The target is a TIGR02453 family protein from Bacteroidota.

Target sequence: MDASNIIRFLNELRANNNKNWFDANRKWYEDVKSDFFEFSKKLIIGVSKFDSRINNPDIKDCTYRINRDIRFSNDKSPYKTHFGTFICPQGKKSGFGGYYFHIEPQGGDYLGNHLMAVGAYCPEKDELESIRTEIYDNPEKFIHALKQAKGFTFDESAKLKKNPKSYPADFKYIEYLKYKNYCIEKVLSEKDLQDPNLLEILLDNYKSAHAFNEIINKSIEYIKENA

Starting nanobody, numbered sequentially along the chain: QVQLVETGGGLVQPGGSLKLSCAASGSISSFNLLGWYRQAPGKQRELVATMDREGDTDSEDSVKGRFTISRDNAKNTVYLQMNSLKPEDTAVYYCNAIERGGWLGNYWGQGTQVTVSS

The predicted pose of the binder on its target:
Amino acid sequence: MDASNIIRFLNELRANNNKNWFDANRKWYEDVKSDFFEFSKKLIIGVSKFDSRINNPDIKDCTYRINRDIRFSNDKSPYKTHFGTFICPQGKKSGFGGYYFHIEPQGGDYLGNHLMAVGAYCPEKDELESIRTEIYDNPEKFIHALKQAKGFTFDESAKLKKNPKSYPADFKYIEYLKYKNYCIEKVLSEKDLQDPNLLEILLDNYKSAHAFNEIINKSIEYIKENA
Amino acid sequence: QVQLVETGGGLVQPGGSLKLSCAASGSISSFNLLGWYRQAPGKQRELVATMDREGDTDSEDSVKGRFTISRDNAKNTVYLQMNSLKPEDTAVYYCNAIERGGWLGNYWGQGTQVTVSS
Repeated sequence: MDASNIIRFLNELRANNNKNWFDANRKWYEDVKSDFFEFSKKLIIGVSKFDSRINNPDIKDCTYRINRDIRFSNDKSPYKTHFGTFICPQGKKSGFGGYYFHIEPQGGDYLGNHLMAVGAYCPEKDELESIRTEIYDNPEKFIHALKQAKGFTFDESAKLKKNPKSYPADFKYIEYLKYKNYCIEKVLSEKDLQDPNLLEILLDNYKSAHAFNEIINKSIEYIKENA
Repeated sequence: QVQLVETGGGLVQPGGSLKLSCAASGSISSFNLLGWYRQAPGKQRELVATMDREGDTDSEDSVKGRFTISRDNAKNTVYLQMNSLKPEDTAVYYCNAIERGGWLGNYWGQGTQVTVSS
């Protein structure tokens, strides 16, 4: 993957975010999209080797279109300034936890960083309670899985300050029951993206977080089976 | 990409009320979590109130009983009714909406200033 070319395209798109520029540079867009999609297909294959819940999903089910919805926005920029791939069981809308890869130069329209992440984003209320119950019932298994997930951290911005009502306040790991998202993430530098071993590095890091994601997905699967 | 635009901020006396609005560019009934956050100068952004897909609400203890999150699905709008305002409520207030299904479903507004004069 030519990360420098992708990043350069996204920077120029941000500076010139209008239909005329995009149409004039459509070949460039198609080249960087193809490059990102081919890399993402390799990620899908690699994740499928260690996570049996992933059954070689179509690339279209793991990626997002470039257009922004601008109907009610003061910012009428029509195009996203990032690329993302989300690899999860049964498609990106299933609610299962998965493996996320994101390219977005600083000053971008969404995250403003390149990153990788693992887990379930904004579970349904019953799924969230199922995850918390699993952590409460098997806390050392959960902590072990987190320690294996080398270099990943939680998104603290969606954490409640108060203790969850259904659990003892003196539970040793009460802080892990306060999240609204059970996702762990790792920021990537431009140098990381340019590493010739990037694919292997991403897959090794995703594999290190598999035990964490499996705890999340068993908890979600329980809810889906009893729906 | 969904866009969120906050309105209704302004200057108000202590004990007064304001109602903030957050207009969404798409249907708000599809979001798993709707929220209001605030950030005072020199402080970290903090969660104020949330509403889930089923309409169940939660709020931080400091605003409980004074602030109420609500929504109008037909207008694709989220509200924050703020009563009994105090000088410590002075902040920029941000609307947040989160879709199920990945990282690309977390949307923020640009914020609206609320100032409670002492």

All structures and outcomes described here were computed, and none has been checked by experiment.

## Variant 1: Ile98 to Gln

Changing Ile98 to Gln in the binder's CDR3 was predicted to boost binding greatly. Isoleucine had packed against the target's Tyr121 and Cys122. Glutamine kept that packing and added a hydrogen bond to the target's Asn181, so the site probably suits a side chain that can lie against a ring while offering a polar tip. Nearby, the binder's Gly101 gained a backbone hydrogen bond with target Tyr121, while binder Trp103 stopped packing on that ring. This variant became the incumbent.

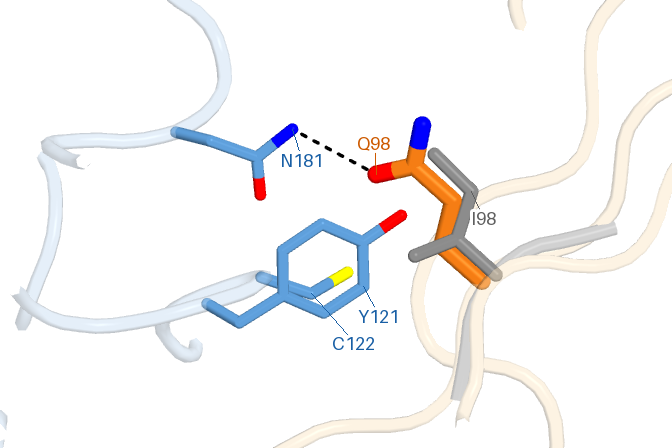
Ile98 to Gln beside target Tyr121, Cys122 and Asn181, with the old side chain in gray, the new one in orange and target residues in blue. Each close-up shows one of several predicted models, with close polar atoms joined by dashes; the discussion ignores those that don't recur across predictions.

## Variant 2: Glu99 to Tyr

With Glu99 changed to Tyr in CDR3, computed binding went down. Both side chains only grazed the target's Tyr121 and Cys122, so the ring found no new partner. Elsewhere, the binder's Asn32 lost a hydrogen bond to the backbone of target Pro123 and other contacts formed, leaving no clear explanation for the decline. Glu99 was retained.

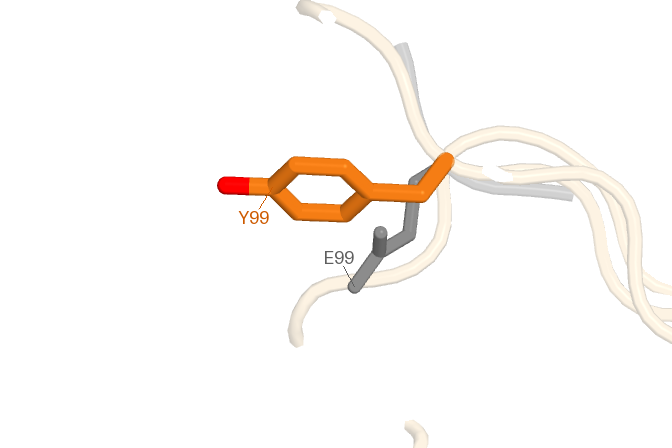
Glu99 to Tyr, with no target residue near enough to be drawn.

## Variant 3: Gly102 to Leu

Replacing Gly102 with Leu in CDR3 was predicted to be harmless but brought no benefit. Glycine had formed a backbone hydrogen bond with the target's Lys92, whereas leucine packed against target Tyr64. The new hydrophobic contact may simply have offset the lost bond. The incumbent stood.

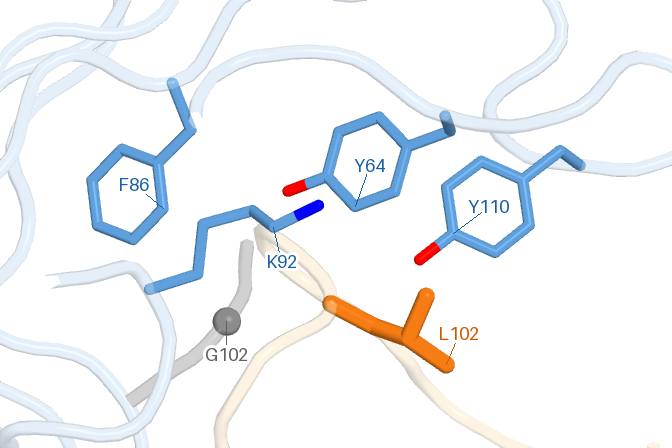
Gly102 to Leu among target Tyr64, Phe86, Lys92 and Tyr110.

## Variant 4: Asp52 to Asn and Leu104 to Gln

Together, Asp52 to Asn in CDR2 and Leu104 to Gln in CDR3 gave a variant predicted to bind more tightly. Binder position 52 stayed at the margin of the target's Lys125. Leu104 had packed against target Tyr64, Tyr100 and Tyr110; glutamine still packed on Tyr64 and formed hydrogen bonds with target His82 and Tyr100.

Aromatic side chains with polar groups can accommodate either kind of partner. Although the visible change was at position 104, this comparison could not divide the credit. Both substitutions entered the incumbent.

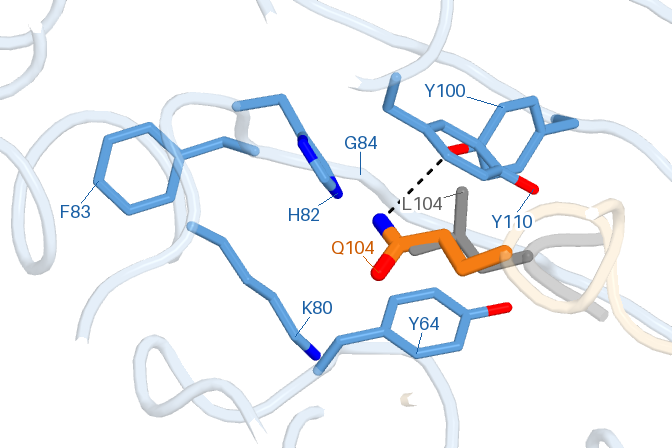
Leu104 to Gln with target Tyr64, Lys80, His82, Phe83, Gly84, Tyr100 and Tyr110.

## Variant 5: Arg53 to Leu and Asn106 to Asp

Combining Arg53 to Leu in CDR2 with Asn106 to Asp in CDR3 sharply diminished predicted binding. Arginine had formed a salt bridge with the target's Glu124, while leucine made no lasting contact. Asp106 kept the packing on target Tyr110 and Tyr121 and the hydrogen bond to Tyr121, but lost a backbone hydrogen bond to Tyr110.

Removing a salt bridge and placing a negative charge among aromatic rings could each be costly, and their effects were not separated. Neither substitution was kept.

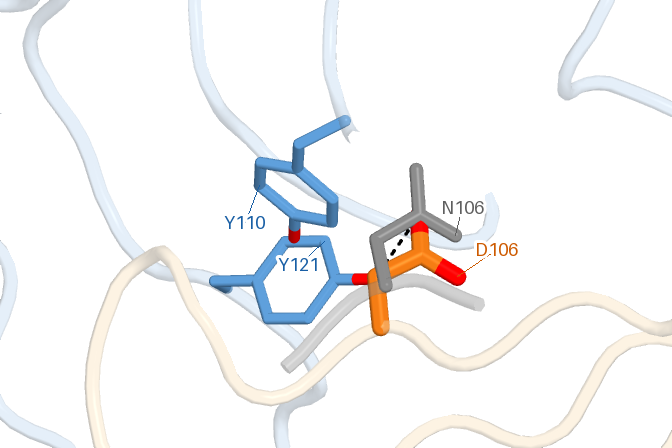
Asn106 to Asp next to target Tyr110 and Tyr121.

## Variant 6: Gly101 to Ala

The substitution of Gly101 to Ala in CDR3 was predicted to be helpful. The residue exchanged its backbone hydrogen bond with target Tyr121 for one with target Tyr64. The binder's Trp103 gained packing against target Val118 and Gly119, and its framework Ser25 gained a backbone hydrogen bond to target Arg71.

Alanine allows fewer backbone conformations than glycine, so it may have favored a loop shape that seated the tryptophan better. This variant became the incumbent.

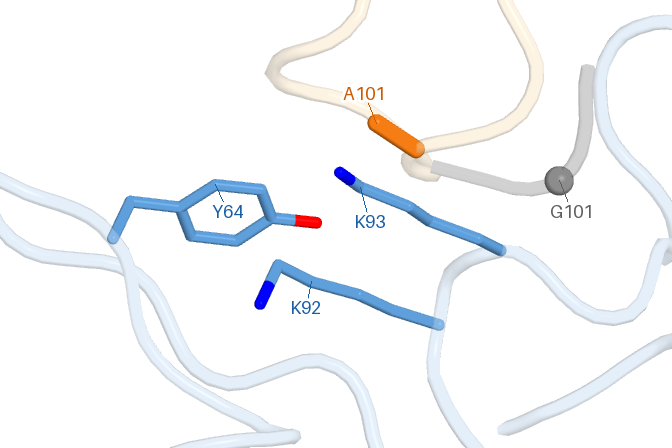
Gly101 to Ala near target Tyr64, Lys92 and Lys93, with the old binder laid onto the new pose.

## Variant 7: Arg53 to Lys

Computed binding was essentially unchanged when Arg53 became Lys in CDR2. Lysine preserved the salt bridge with the target's Glu124, suggesting that a long, positively charged side chain suffices here. The incumbent kept its arginine.

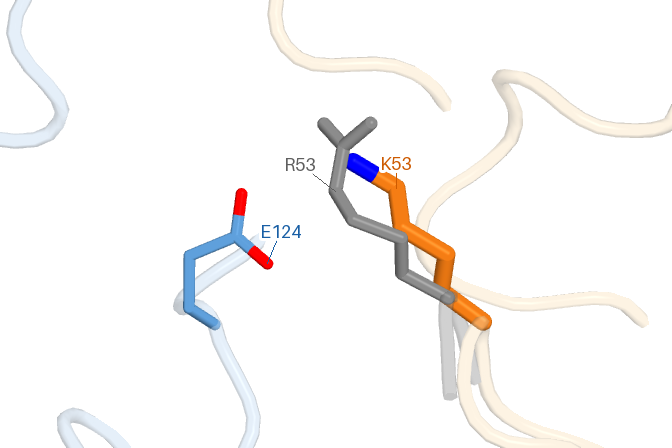
Arg53 to Lys beside target Glu124.

## Variant 8: Gly102 to Phe

Changing Gly102 to Phe in CDR3 gave a variant predicted to bind more weakly. In the incumbent, glycine only brushed target Tyr64, Phe86, Lys92 and Tyr121, and phenylalanine made no firm contact either. The binder also lost contacts that had arrived with Ala101: the backbone bonds from Ala101 to target Tyr64 and from Ser25 to target Arg71, and Trp103's packing on target Val118.

Leucine had been tolerated in an earlier background, so the trouble may lie with the rigid ring or with the loop's shape once Ala101 was present. Gly102 stayed.

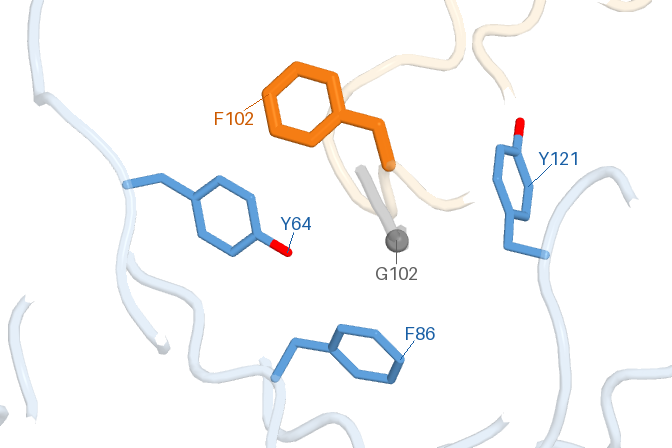
Gly102 to Phe near target Tyr64, Phe86 and Tyr121.

## Variant 9: Gln104 to Leu

Reverting Gln104 to Leu in CDR3 made little difference to predicted binding. Leucine gave up the hydrogen bond to target Tyr100 and packed against target Tyr64, His82 and Tyr110. Elsewhere, the binder's Arg100 lost its salt bridge to target Glu124, while framework contacts rearranged.

The site appeared to accept either polar bonding or hydrophobic packing. This cautions against crediting Gln104 alone for variant 4, where Asn52 may have contributed. The incumbent retained Gln104.

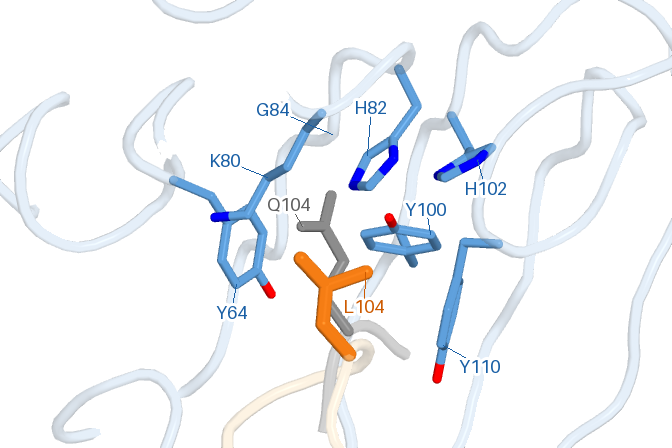
Gln104 to Leu with target Tyr64, Lys80, His82, Gly84, Tyr100, His102 and Tyr110.

## Variant 10: Thr50 to Ala

Shortening Thr50 to Ala in CDR2 was predicted to be neutral. Threonine had only skimmed the target's Lys180, and alanine made no persistent contact, so there was apparently little to lose. Thr50 remained in the incumbent.

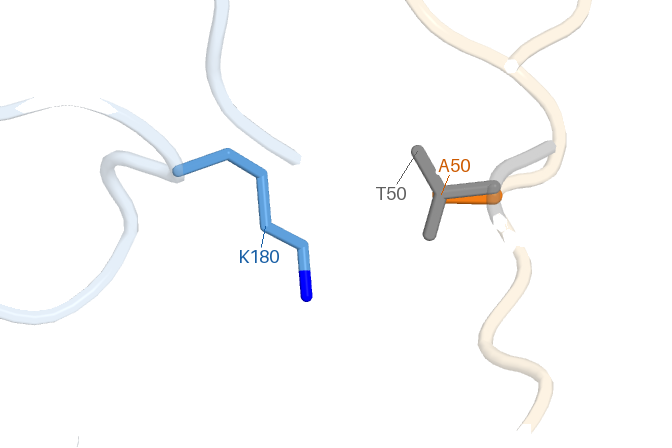
Thr50 to Ala near target Lys180.

## Variant 11: Thr50 to Glu

When Thr50 was changed to Glu, computed binding fell steeply. Glutamate packed against the target's Lys180 and formed a salt bridge with it. However, the binder's Asp58 lost its own salt bridge to that lysine, and binder Leu33 lost its packing there.

The new side chain seems to have displaced existing partners, perhaps also crowding negative charges together. A new salt bridge can be a poor trade when the target residue is already engaged. The substitution was discarded.

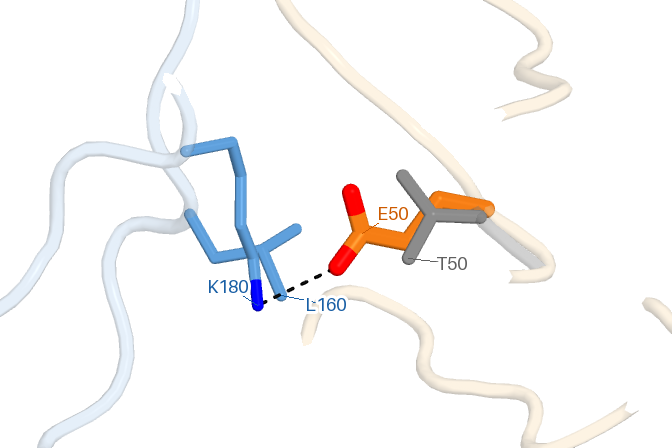
Thr50 to Glu beside target Leu160 and Lys180.

## Variant 12: Trp103 to Ile

Exchanging Trp103 for Ile in CDR3 was predicted to be harmful. Tryptophan had packed against target Phe86, Tyr100, Ala117, Val118, Gly119, Tyr121 and Cys183, and had formed a hydrogen bond with target Glu185. Isoleucine kept the backbone bond to target Tyr110 but packed only on target Tyr100 and Leu111.

The smaller side chain probably left this broad pocket underfilled, and it had no counterpart to the indole NH. Trp103 was kept.

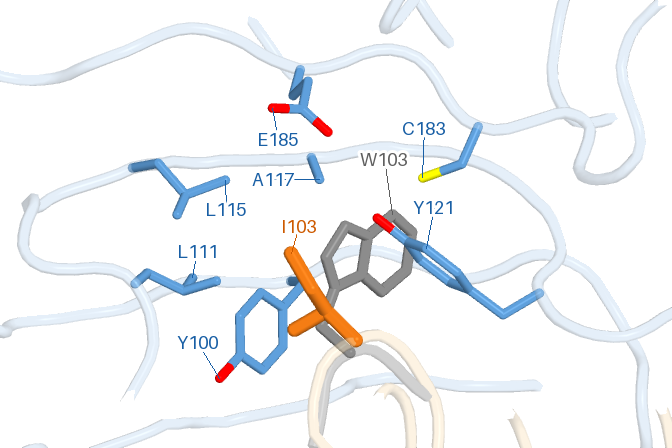
Trp103 to Ile among target Tyr100, Leu111, Leu115, Ala117, Tyr121, Cys183 and Glu185.

## Variant 13: Asn52 to Pro

Asn52 to Pro in CDR2 diminished predicted binding. Asparagine had made only a glancing contact with the target's Lys125, and proline made no steady one. The binder's Asp56 also lost its salt bridge to that lysine, although an unfavorable approach between binder Glu54 and target Glu124 disappeared too. Proline's constrained backbone may have reshaped the loop and pulled Asp56 away. The incumbent was unchanged.

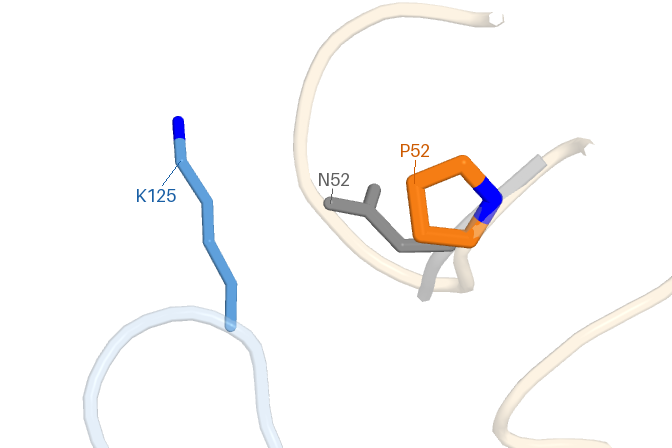
Asn52 to Pro near target Lys125.

## Variant 14: Asp58 to Asn and Glu99 to Asp

The variant carrying Asp58 to Asn in CDR2 and Glu99 to Asp in CDR3 was predicted to bind much more weakly. Asp58 had packed on target Leu160 and formed salt bridges with target Lys162 and Lys180, whereas neutral asparagine merely grazed the lysines. Position 99 remained peripheral to target Tyr121 and Cys122.

Losing the charge at 58 is a plausible cause. Yet variant 2 had suggested that position 99 matters despite its sparse contacts, so neither substitution could be blamed alone. Both were dropped.

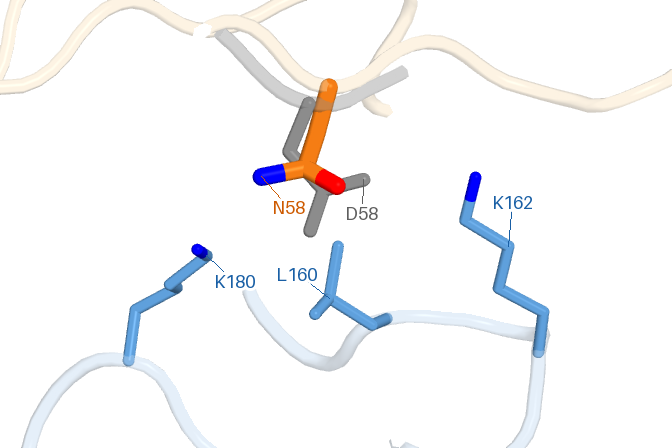
Asp58 to Asn with target Leu160, Lys162 and Lys180.

## Variant 15: Ala101 to Gly and Gln104 to Leu

Reverting both Ala101 to Gly and Gln104 to Leu in CDR3 lowered computed binding. The backbone bond at position 101 switched from target Tyr64 back to target Tyr121, and the binder's Trp103 lost its packing on target Val118. Leu104 again traded the hydrogen bond to target Tyr100 for packing on target His82 and Tyr110.

Because the leucine reversion alone had been neutral, the decline most likely came from losing Ala101, in agreement with variant 6. The incumbent was retained.

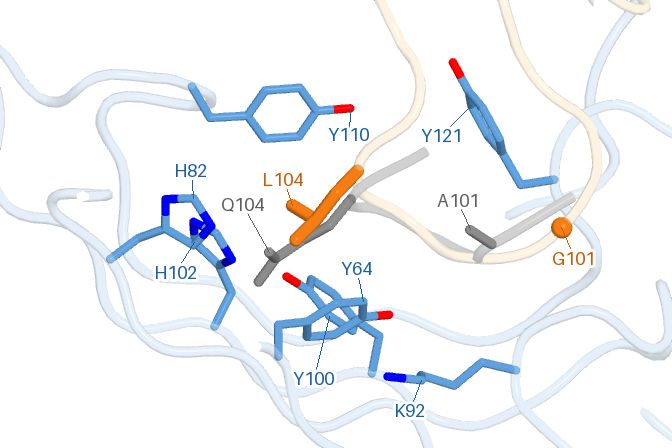
Gln104 to Leu and Ala101 to Gly with target Tyr64, His82, Lys92, Tyr100, His102, Tyr110 and Tyr121.

## The resulting design

The best design was variant 6, which carried Asp52 to Asn, Ile98 to Gln, Gly101 to Ala and Leu104 to Gln. It was predicted to bind far more tightly than the starting nanobody, with a confidently modelled interface.

Final sequence: QVQLVETGGGLVQPGGSLKLSCAASGSISSFNLLGWYRQAPGKQRELVATMNREGDTDSEDSVKGRFTISRDNAKNTVYLQMNSLKPEDTAVYYCNAQERAGWQGNYWGQGTQVTVSS

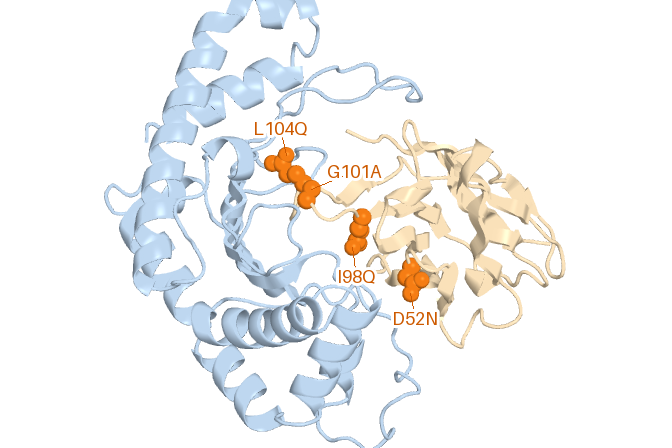
The final complex, with the target in pale blue, the binder in pale orange and side chains that differ from the start as orange spheres.

## What this target favors

In CDR3, the predictions favor a large aromatic residue, Trp103, in the pocket lined by target Phe86, Tyr100, Tyr121 and Cys183. They also favor Gln98, which combines packing with a hydrogen bond to target Asn181, and alanine over glycine at 101. Position 104 accepts glutamine or leucine. Binder Arg100 and Asn106 also hold contacts, with target Glu124 and Glu127 and with target Tyr110 and Tyr121 respectively, though neither was varied alone.

In CDR2, the predictions favor complementary charges: arginine or lysine at 53 facing target Glu124, Asp56 facing target Lys125, and Asp58 facing target Lys162 and Lys180. They argue against a competing glutamate at 50, proline at 52, aromatic rings at 99 or 102, and shrinking Trp103 to isoleucine.